User: The target is a homing endonuclease LAGLIDADG domain-containing protein from Bacillota.

Target sequence: MNEIEKSYIAGIIDGEGSIMLEKIHKNNYPSPVISVTSTTIELLEYLKATIGFGKITKKTNYNIEKHKNCYTFVVNYNNAINLLKDVYPYLIIKSKKLRAKMIIEEYKNLTPRNGRYSEELLKEKYYFYRRFREIK

Starting minibinder: NEKIEEFIEELIMMADWLLILIEEAKKGVKRYKEIQEGEDYDDEEFDKMIEEDSELNKIHFKNAEELFLNKLKQFIEYLEKDGQ

The two are predicted to dock like this:
């Protein structure tokens, strides 16, 4: 992606996106997720084509009386971290920029590849997760 | 007793982490449904994703449970020793 594309996508994430720690598989622990939700699938098709990864899913609507069905562009784990590194310089909203920074700088160091935590690492991961959730 | 307080605080933290993992597993069922309904859904890719996560997730939960149980054993031993 060139710098113009990175800046535009950061604007979309600022306005319409979410930067989260979520479980995306049964029994997995929370991992980075970026999502953009829109009723205009054309926007999400642009994101997928330009970013080169991610998936478009139909969002489940729990309150059909207030919301139309919509589509969500989703980027997970390593792809999410890489996308955040590209767009971070252009994010404006403080809460999203802080969430992005925490994921970029801390997540991989706190997440052992074999899934085994020392007592100290588990404590660090727990407080990381708690700090992340407190960002509004 | 400051040492007793430290044990209790750590046990509470480890228990809270286990509860967070259980809560997030419940949310995961909802996420799986969204993936299956998506335009990019592929049965083979989805099944592979589930298989690859299975062993890591078992290790993850077992490790968190083991750390909690080990801390509890340490606390019990401390109380028995201090009671002498």
């Amino acid at each position: 992606m060139n710098e113009i594309e990175k800046s535009y996508i950061a604007g979309i994430i600022d306005g319409e996106g979410s930067i989260m720690l979520e479980k995306i598989h049964k029994n997995n622990y929370p991992s980075p997720v970026i999502s953009v939700t829109s009723t205009t699938i054309e926007l999400l098709e642009y994101l997928k084509a330009t970013i080169g990864f991610g998936k478009i899913t139909k969002k489940t609507n729990y309150n059909i009386e207030k919301h139309k069905n919509c589509y969500t562009f989703v980027v997970n784990y390593n792809n999410a971290i890489n996308l955040l590194k590209d767009v971070y310089p252009y994010l404006i909203i403080k809460s999203k920029k802080l969430r992005a920074k925490m994921i970029i700088e801390e997540y991989k160091n706190l997440t052992p590849r074999n899934g085994r935590y020392s007592e100290e690492l588990l404590k660090e991961k727990y407080y990381f997760y708690r700090r992340f959730r407190e960002i509004k | 007793n400051e040492k007793i307080e430290e044990f209790i605080e750590e046990l509470i933290m480890m228990a809270d982490w286990l509860l967070i993992l259980i809560e997030e597993a419940k949310k995961g069922v909802k996420r799986y449904k969204e993936i299956q309904e998506g335009e990019d859904y592929d049965d083979e890719e989805f099944d592979k994703m589930i298989e690859e996560d299975s062993e890591l997730n078992k290790i993850h939960f077992k490790n968190a449970e083991e750390l909690f149980l080990n801390k509890l054993k340490q606390f019990i031993e401390y109380l028995e020793k201090d009671g002498q």

All structures and binding effects here are computed and would need confirming by experiment. What does Tyr32Gln + Lys71Leu do to the binder?

Model: It makes a far poorer predicted binder than the start. Binder Tyr32 originally rests against target His25, and binder Lys71 forms a salt bridge with target Glu119. The variant has no reliable docking, and the two mutations' effects cannot be separated.

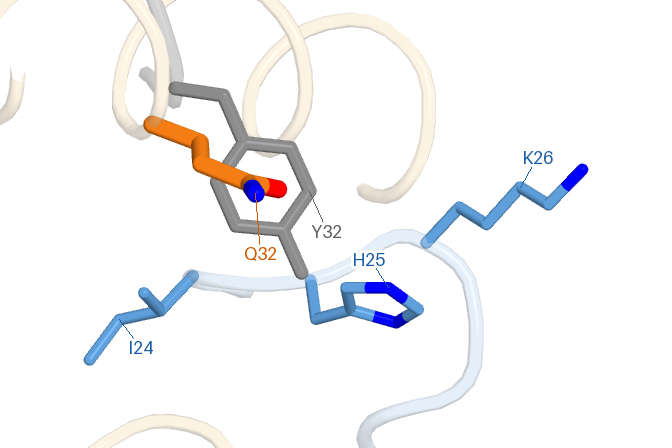
Tyr32Gln near target Ile24, His25 and Lys26, with the old side chain gray, the new one orange and target residues blue. Throughout, dashed lines are the polar contacts of just the one model drawn; a bond that most other predictions lack is treated as absent in the text.

User: What about Trp17Arg?

Model: It is predicted to be strongly deleterious. Trp17, on the binder's first helix, lies against target Leu122, Lys125, Tyr126 and Tyr129. Arginine yields no dependable pose, plausibly because a flexible, charged chain replaces a broad ring on a largely hydrophobic patch.

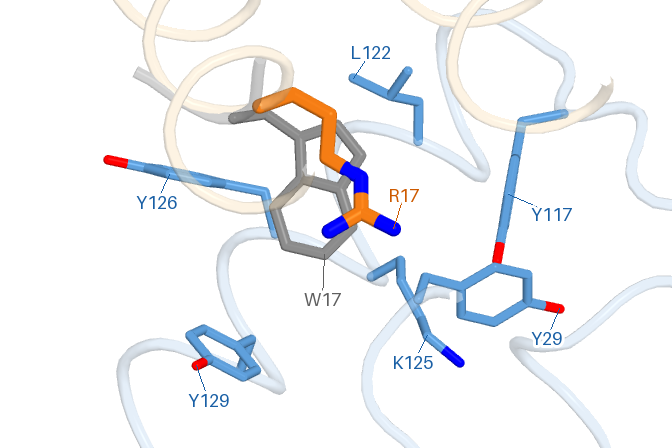
Trp17Arg overlaid on the earlier pose, near target Leu122, Tyr126 and Tyr129.

User: And Trp17Asp + His60Glu?

Model: This is also a far poorer predicted binder, with no trustworthy placement. Besides the tryptophan, it removes the second-helix histidine that meets target Tyr29 and Tyr117. The start remains the current lead.

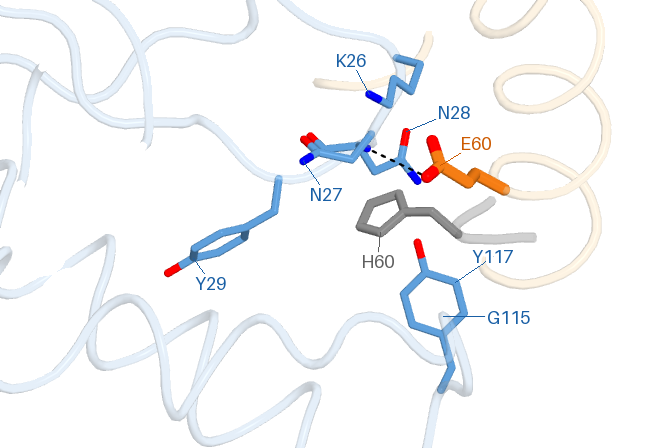
His60Glu near target Tyr29 and Tyr117.

User: How does Asp40Val fare?

Model: It is predicted to be beneficial and becomes the current lead. The aspartate, in the binder's loop, pairs with target Lys48 and hydrogen-bonds to the target's Ile56 backbone, whereas valine only grazes target Thr57. That does not explain the gain, but new packing elsewhere may, including binder Met49 against target Tyr77 and binder Ile50 against target Ile24.

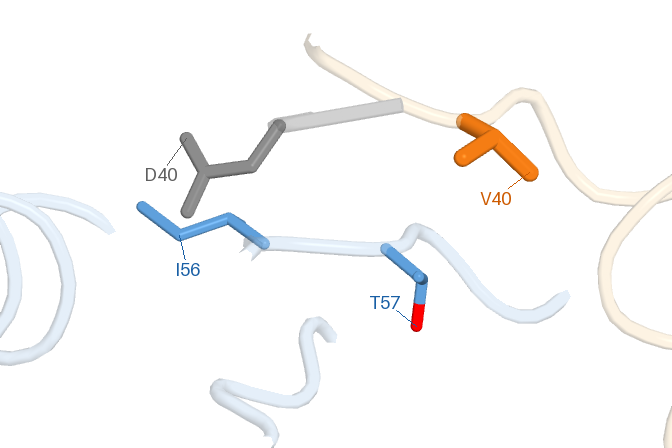
Asp40Val near target Ile56 and Thr57, with the old binder overlaid on the new pose.

User: What happens with Gly38Pro + Asn63Ile?

Model: The result is a far poorer predicted binder than the current lead, with no settled pose. Binder Gly38 only skims the target, but proline could distort its helix. Binder Asn63 contacts target Arg116 and Tyr117, making a hydrogen bond to the latter's backbone that an isoleucine side chain cannot. Either mutation could be responsible.

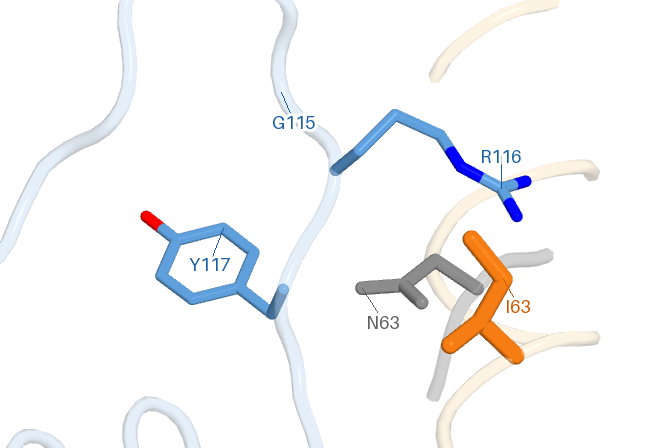
Asn63Ile near target Gly115, Arg116 and Tyr117.

User: And Glu37Gln?

Model: This step is predicted to be neutral and is not kept. The glutamate just brushes target Thr60 and glutamine makes no lasting contact, suggesting this charge matters little.

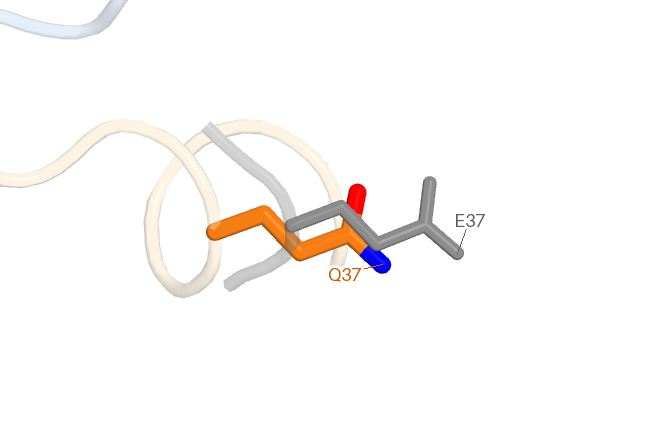
Glu37Gln, with the old binder overlaid on the new pose and no target residue close enough to draw.

User: What does Ser54Ala + Leu67Ala do?

Model: The pair is predicted to be strongly deleterious. Binder Ser54 hydrogen-bonds with target Asn27 and Asn28, while binder Leu67 rests on target Glu119 and Leu122. With both trimmed, no reliable complex emerges, and neither loss is isolated.

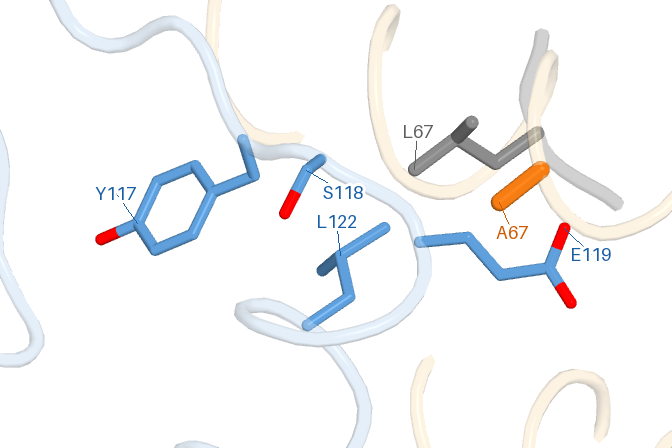
Leu67Ala near target Tyr117, Glu119 and Leu122.

User: How about Ala25Gly + Val29Glu?

Model: It is a better predicted binder, and both mutations join the current lead. Both original residues, on the first helix, lean on target Lys26. Glycine keeps only a light touch, while glutamate retains the packing and may complement the lysine's charge. Binder Glu24 also gains a salt bridge with target Arg133. The credit belongs to the pair.

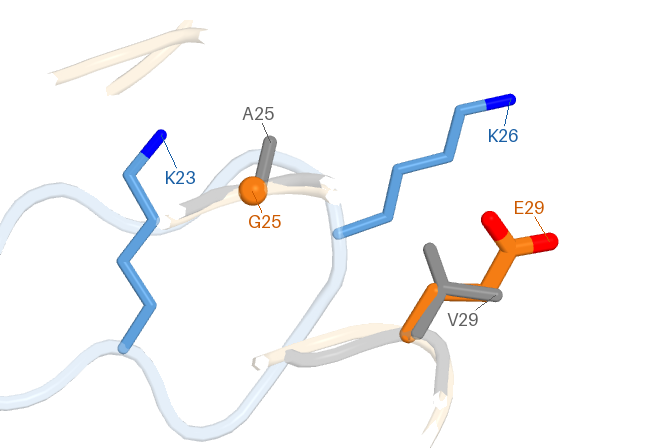
Ala25Gly + Val29Glu near target Lys23 and Lys26.

User: And Glu39Ala?

Model: This mutation is predicted to be beneficial and is carried forward. The loop glutamate grazes target Lys58, and alanine just reaches target Lys55, Ile56 and Thr57. A smaller side chain may let its neighbours settle: the backbones of binder Tyr32 and Glu34 gain hydrogen bonds to target Ile24 and Thr57 respectively, although binder Glu24 loses its bonds to target Tyr129 and Arg133.

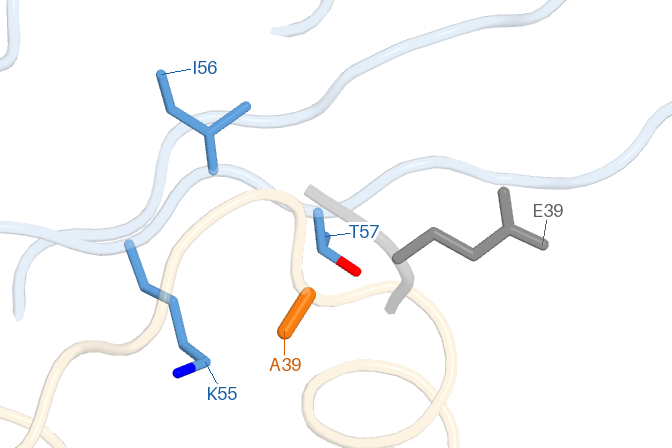
Glu39Ala near target Lys55, Ile56 and Thr57, with the old binder overlaid on the new pose.

User: What is the effect of Arg31Tyr?

Model: It gives a poorer predicted binder. The arginine forms a salt bridge with target Glu22 and a hydrogen bond to the target's Lys23 backbone. Tyrosine instead lies against target Ile24, which apparently does not compensate.

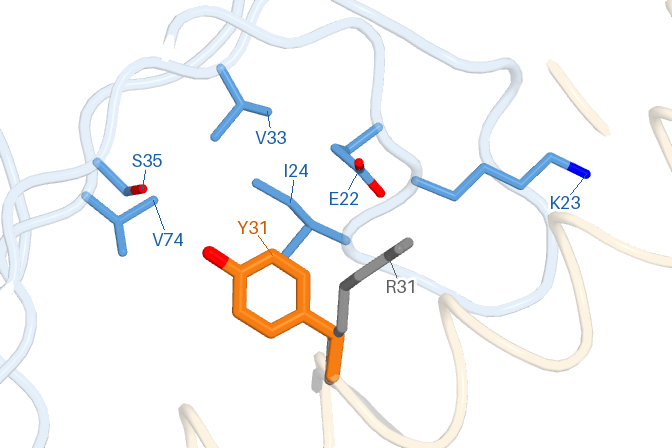
Arg31Tyr near target Glu22, Lys23 and Ile24.

User: And Asn57Gly + His60Lys?

Model: Together they are predicted to be neutral, so the current lead stands. Glycine gives up the asparagine's close fit against target Asn27, Asn28 and Tyr29, including a hydrogen bond. Lysine keeps the histidine's contacts with target Tyr29 and Tyr117, reaches target Gly115, and bonds to that Tyr29 through its own backbone. Losses and gains may cancel.

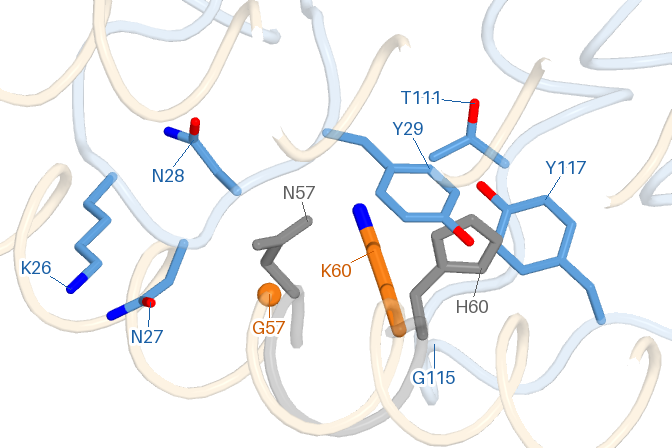
Asn57Gly + His60Lys near target Asn27, Asn28, Tyr29 and Tyr117.

User: How does Ala39Lys do?

Model: It is a far poorer predicted binder. Where alanine made only light contact, lysine presses against target Lys55, probably causing charge repulsion. Since alanine also outperforms glutamate, a small, uncharged residue seems to suit this spot.

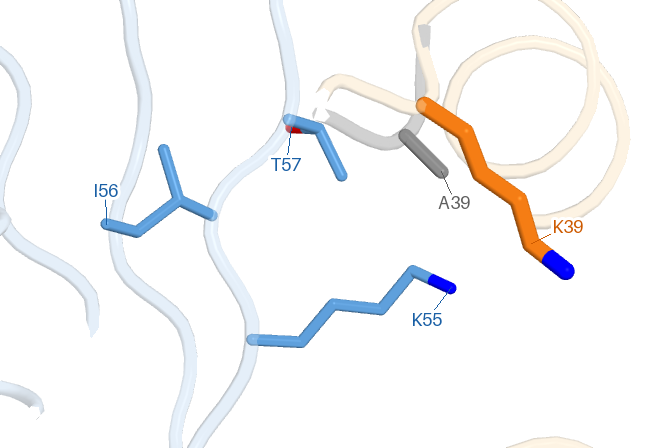
Ala39Lys near target Lys55, Ile56 and Thr57.

User: What about Asp43Glu + Ile59Ser?

Model: This step is predicted to be strongly deleterious. Asp43, in the binder's loop, forms salt bridges with target Lys48 and Lys55. The longer glutamate still touches the latter but makes neither bridge, suggesting that reach matters as well as charge. Serine also loosens the isoleucine's contact with target Gly115, so the cause may be shared.

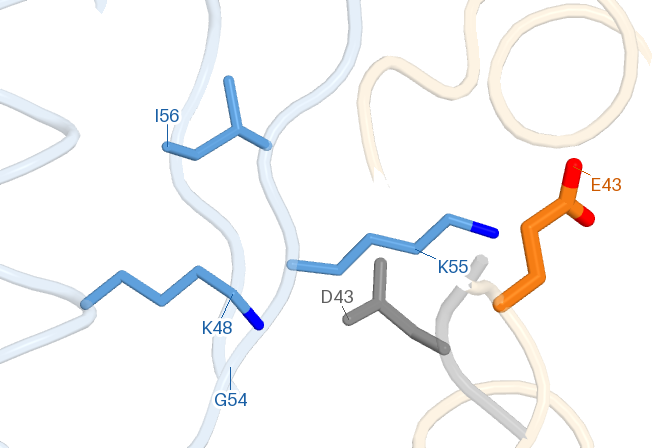
Asp43Glu near target Lys48 and Lys55.

User: And Asp53Glu + Asn57Gly?

Model: This is a better predicted binder and becomes the current lead. On the second helix, the aspartate scarcely reaches target Tyr77, whereas glutamate lies against it. Glycine again trades the asparagine's close fit for faint contact with target Asn27, Asn28 and Tyr29. The added reach may help, but neither mutation is tested alone.

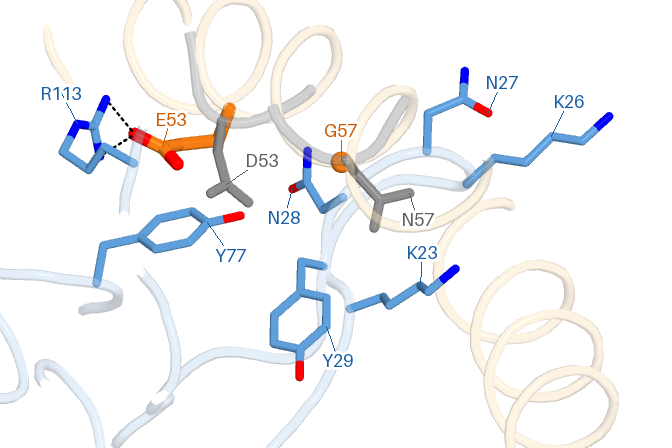
Asp53Glu + Asn57Gly near target Asn27, Asn28, Tyr29 and Tyr77.

User: What does Glu53Arg do?

Model: It is predicted to be neutral and is not adopted. Arginine rests on target Tyr77 as glutamate does, suggesting that length matters more here than the sign of the charge.

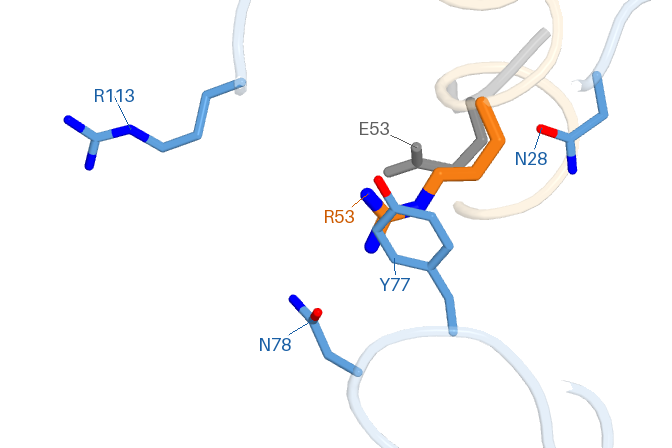
Glu53Arg near target Asn28, Tyr77 and Arg113.

User: How about Trp17Phe + His60Glu?

Model: The pair makes a poorer predicted binder. Phenylalanine keeps the tryptophan's contacts with target Tyr29, Leu122 and Tyr126 but misses Tyr129. Glutamate, like the histidine, meets target Tyr29 and Tyr117. The smaller ring is a plausible cause, though the new charge could contribute.

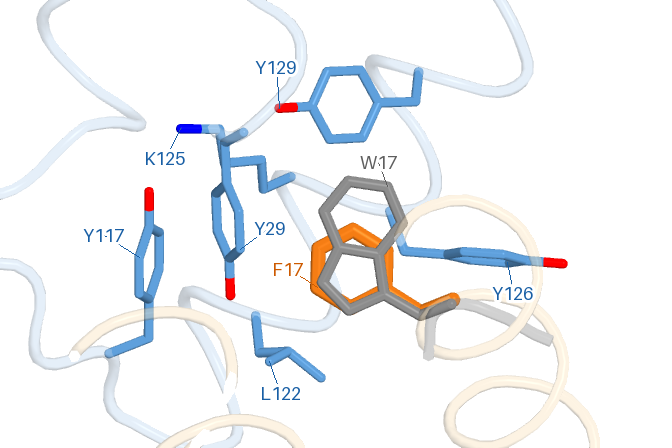
Trp17Phe near target Tyr29, Leu122, Tyr126 and Tyr129.

User: And Gly28Gln?

Model: It is predicted to be strongly deleterious. The glycine sits lightly against the target loop from Lys23 to Lys26. Glutamine adds packing and hydrogen bonds there, but binder Arg31 and Tyr32 lose their hydrogen bonds to that loop's backbone. The extra bulk probably disturbs its neighbours' fit.

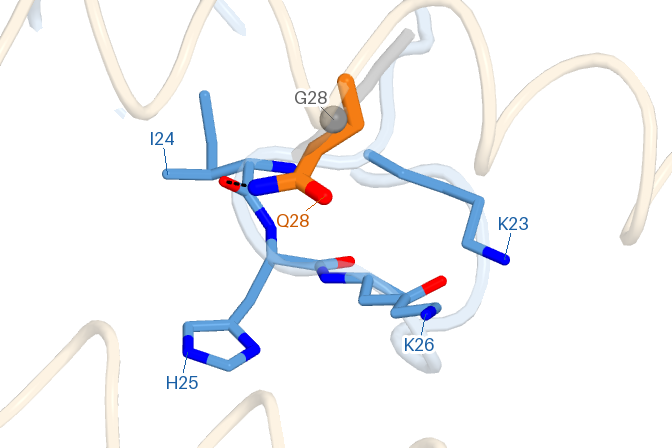
Gly28Gln near target Lys23, Ile24, His25 and Lys26.

User: What happens with Trp17Gln?

Model: It is a poorer predicted binder than the current lead. Glutamine still touches target Leu122 and Tyr126, adding a hydrogen bond to the leucine's backbone, but loses target Tyr29 and Tyr129. That bond seemingly cannot replace the tryptophan's broad coverage.

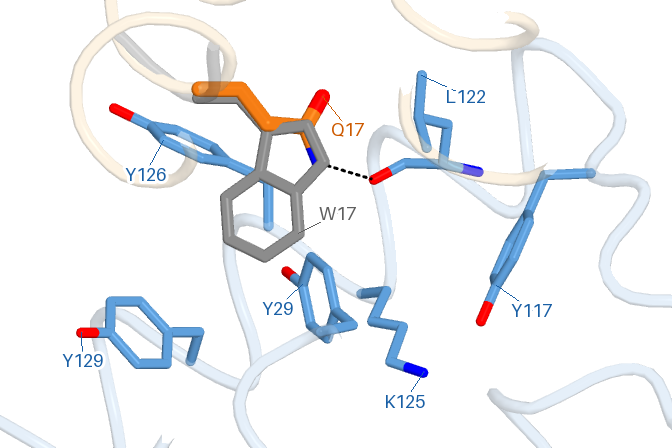
Trp17Gln near target Tyr29, Leu122, Tyr126 and Tyr129.

User: Which design ranks highest overall?

Model: The current lead, carrying Ala25Gly + Val29Glu + Glu39Ala + Asp40Val + Asp53Glu + Asn57Gly. It is a far better predicted binder than the start, with a confidently modelled interface.

Its sequence: NEKIEEFIEELIMMADWLLILIEEGKKGEKRYKEIQEGAVYDDEEFDKMIEEESELGKIHFKNAEELFLNKLKQFIEYLEKDGQ

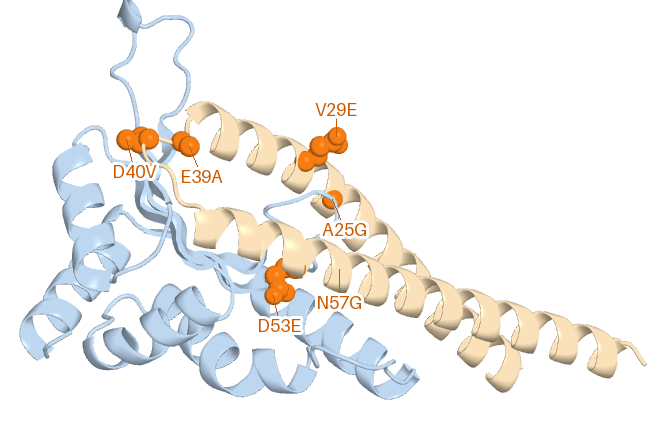
The whole final complex, with the target pale blue, the binder pale orange and side chains that differ from the start as orange spheres.

User: What does this target want from a binder?

Model: On the binder's first helix, the predictions favor a large aromatic at position 17, where tryptophan spans target Tyr29, Leu122, Tyr126 and Tyr129. They also favor glycine at 28, close to the target loop, and arginine at 31 to pair with target Glu22.

In the binder's loop, they favor a small, uncharged residue at 39 and valine over aspartate at 40, which in the final model nestles against target Ile41, Ile56, Thr57 and Tyr71. On the second helix, a long side chain of either charge at 53 reaches target Tyr77.

Paired mutations give less direct support for binder Gly25, Glu29 and Gly57. The same goes for keeping binder Asp43 beside target Lys48 and Lys55, and binder Asn63, Leu67 and Lys71 along the target stretch from Tyr117 to Leu122.

The predictions disfavor polar or charged replacements for binder Trp17, a positive charge at 39 beside target Lys55, and bulk at 28, where new contacts come at the expense of neighbouring hydrogen bonds.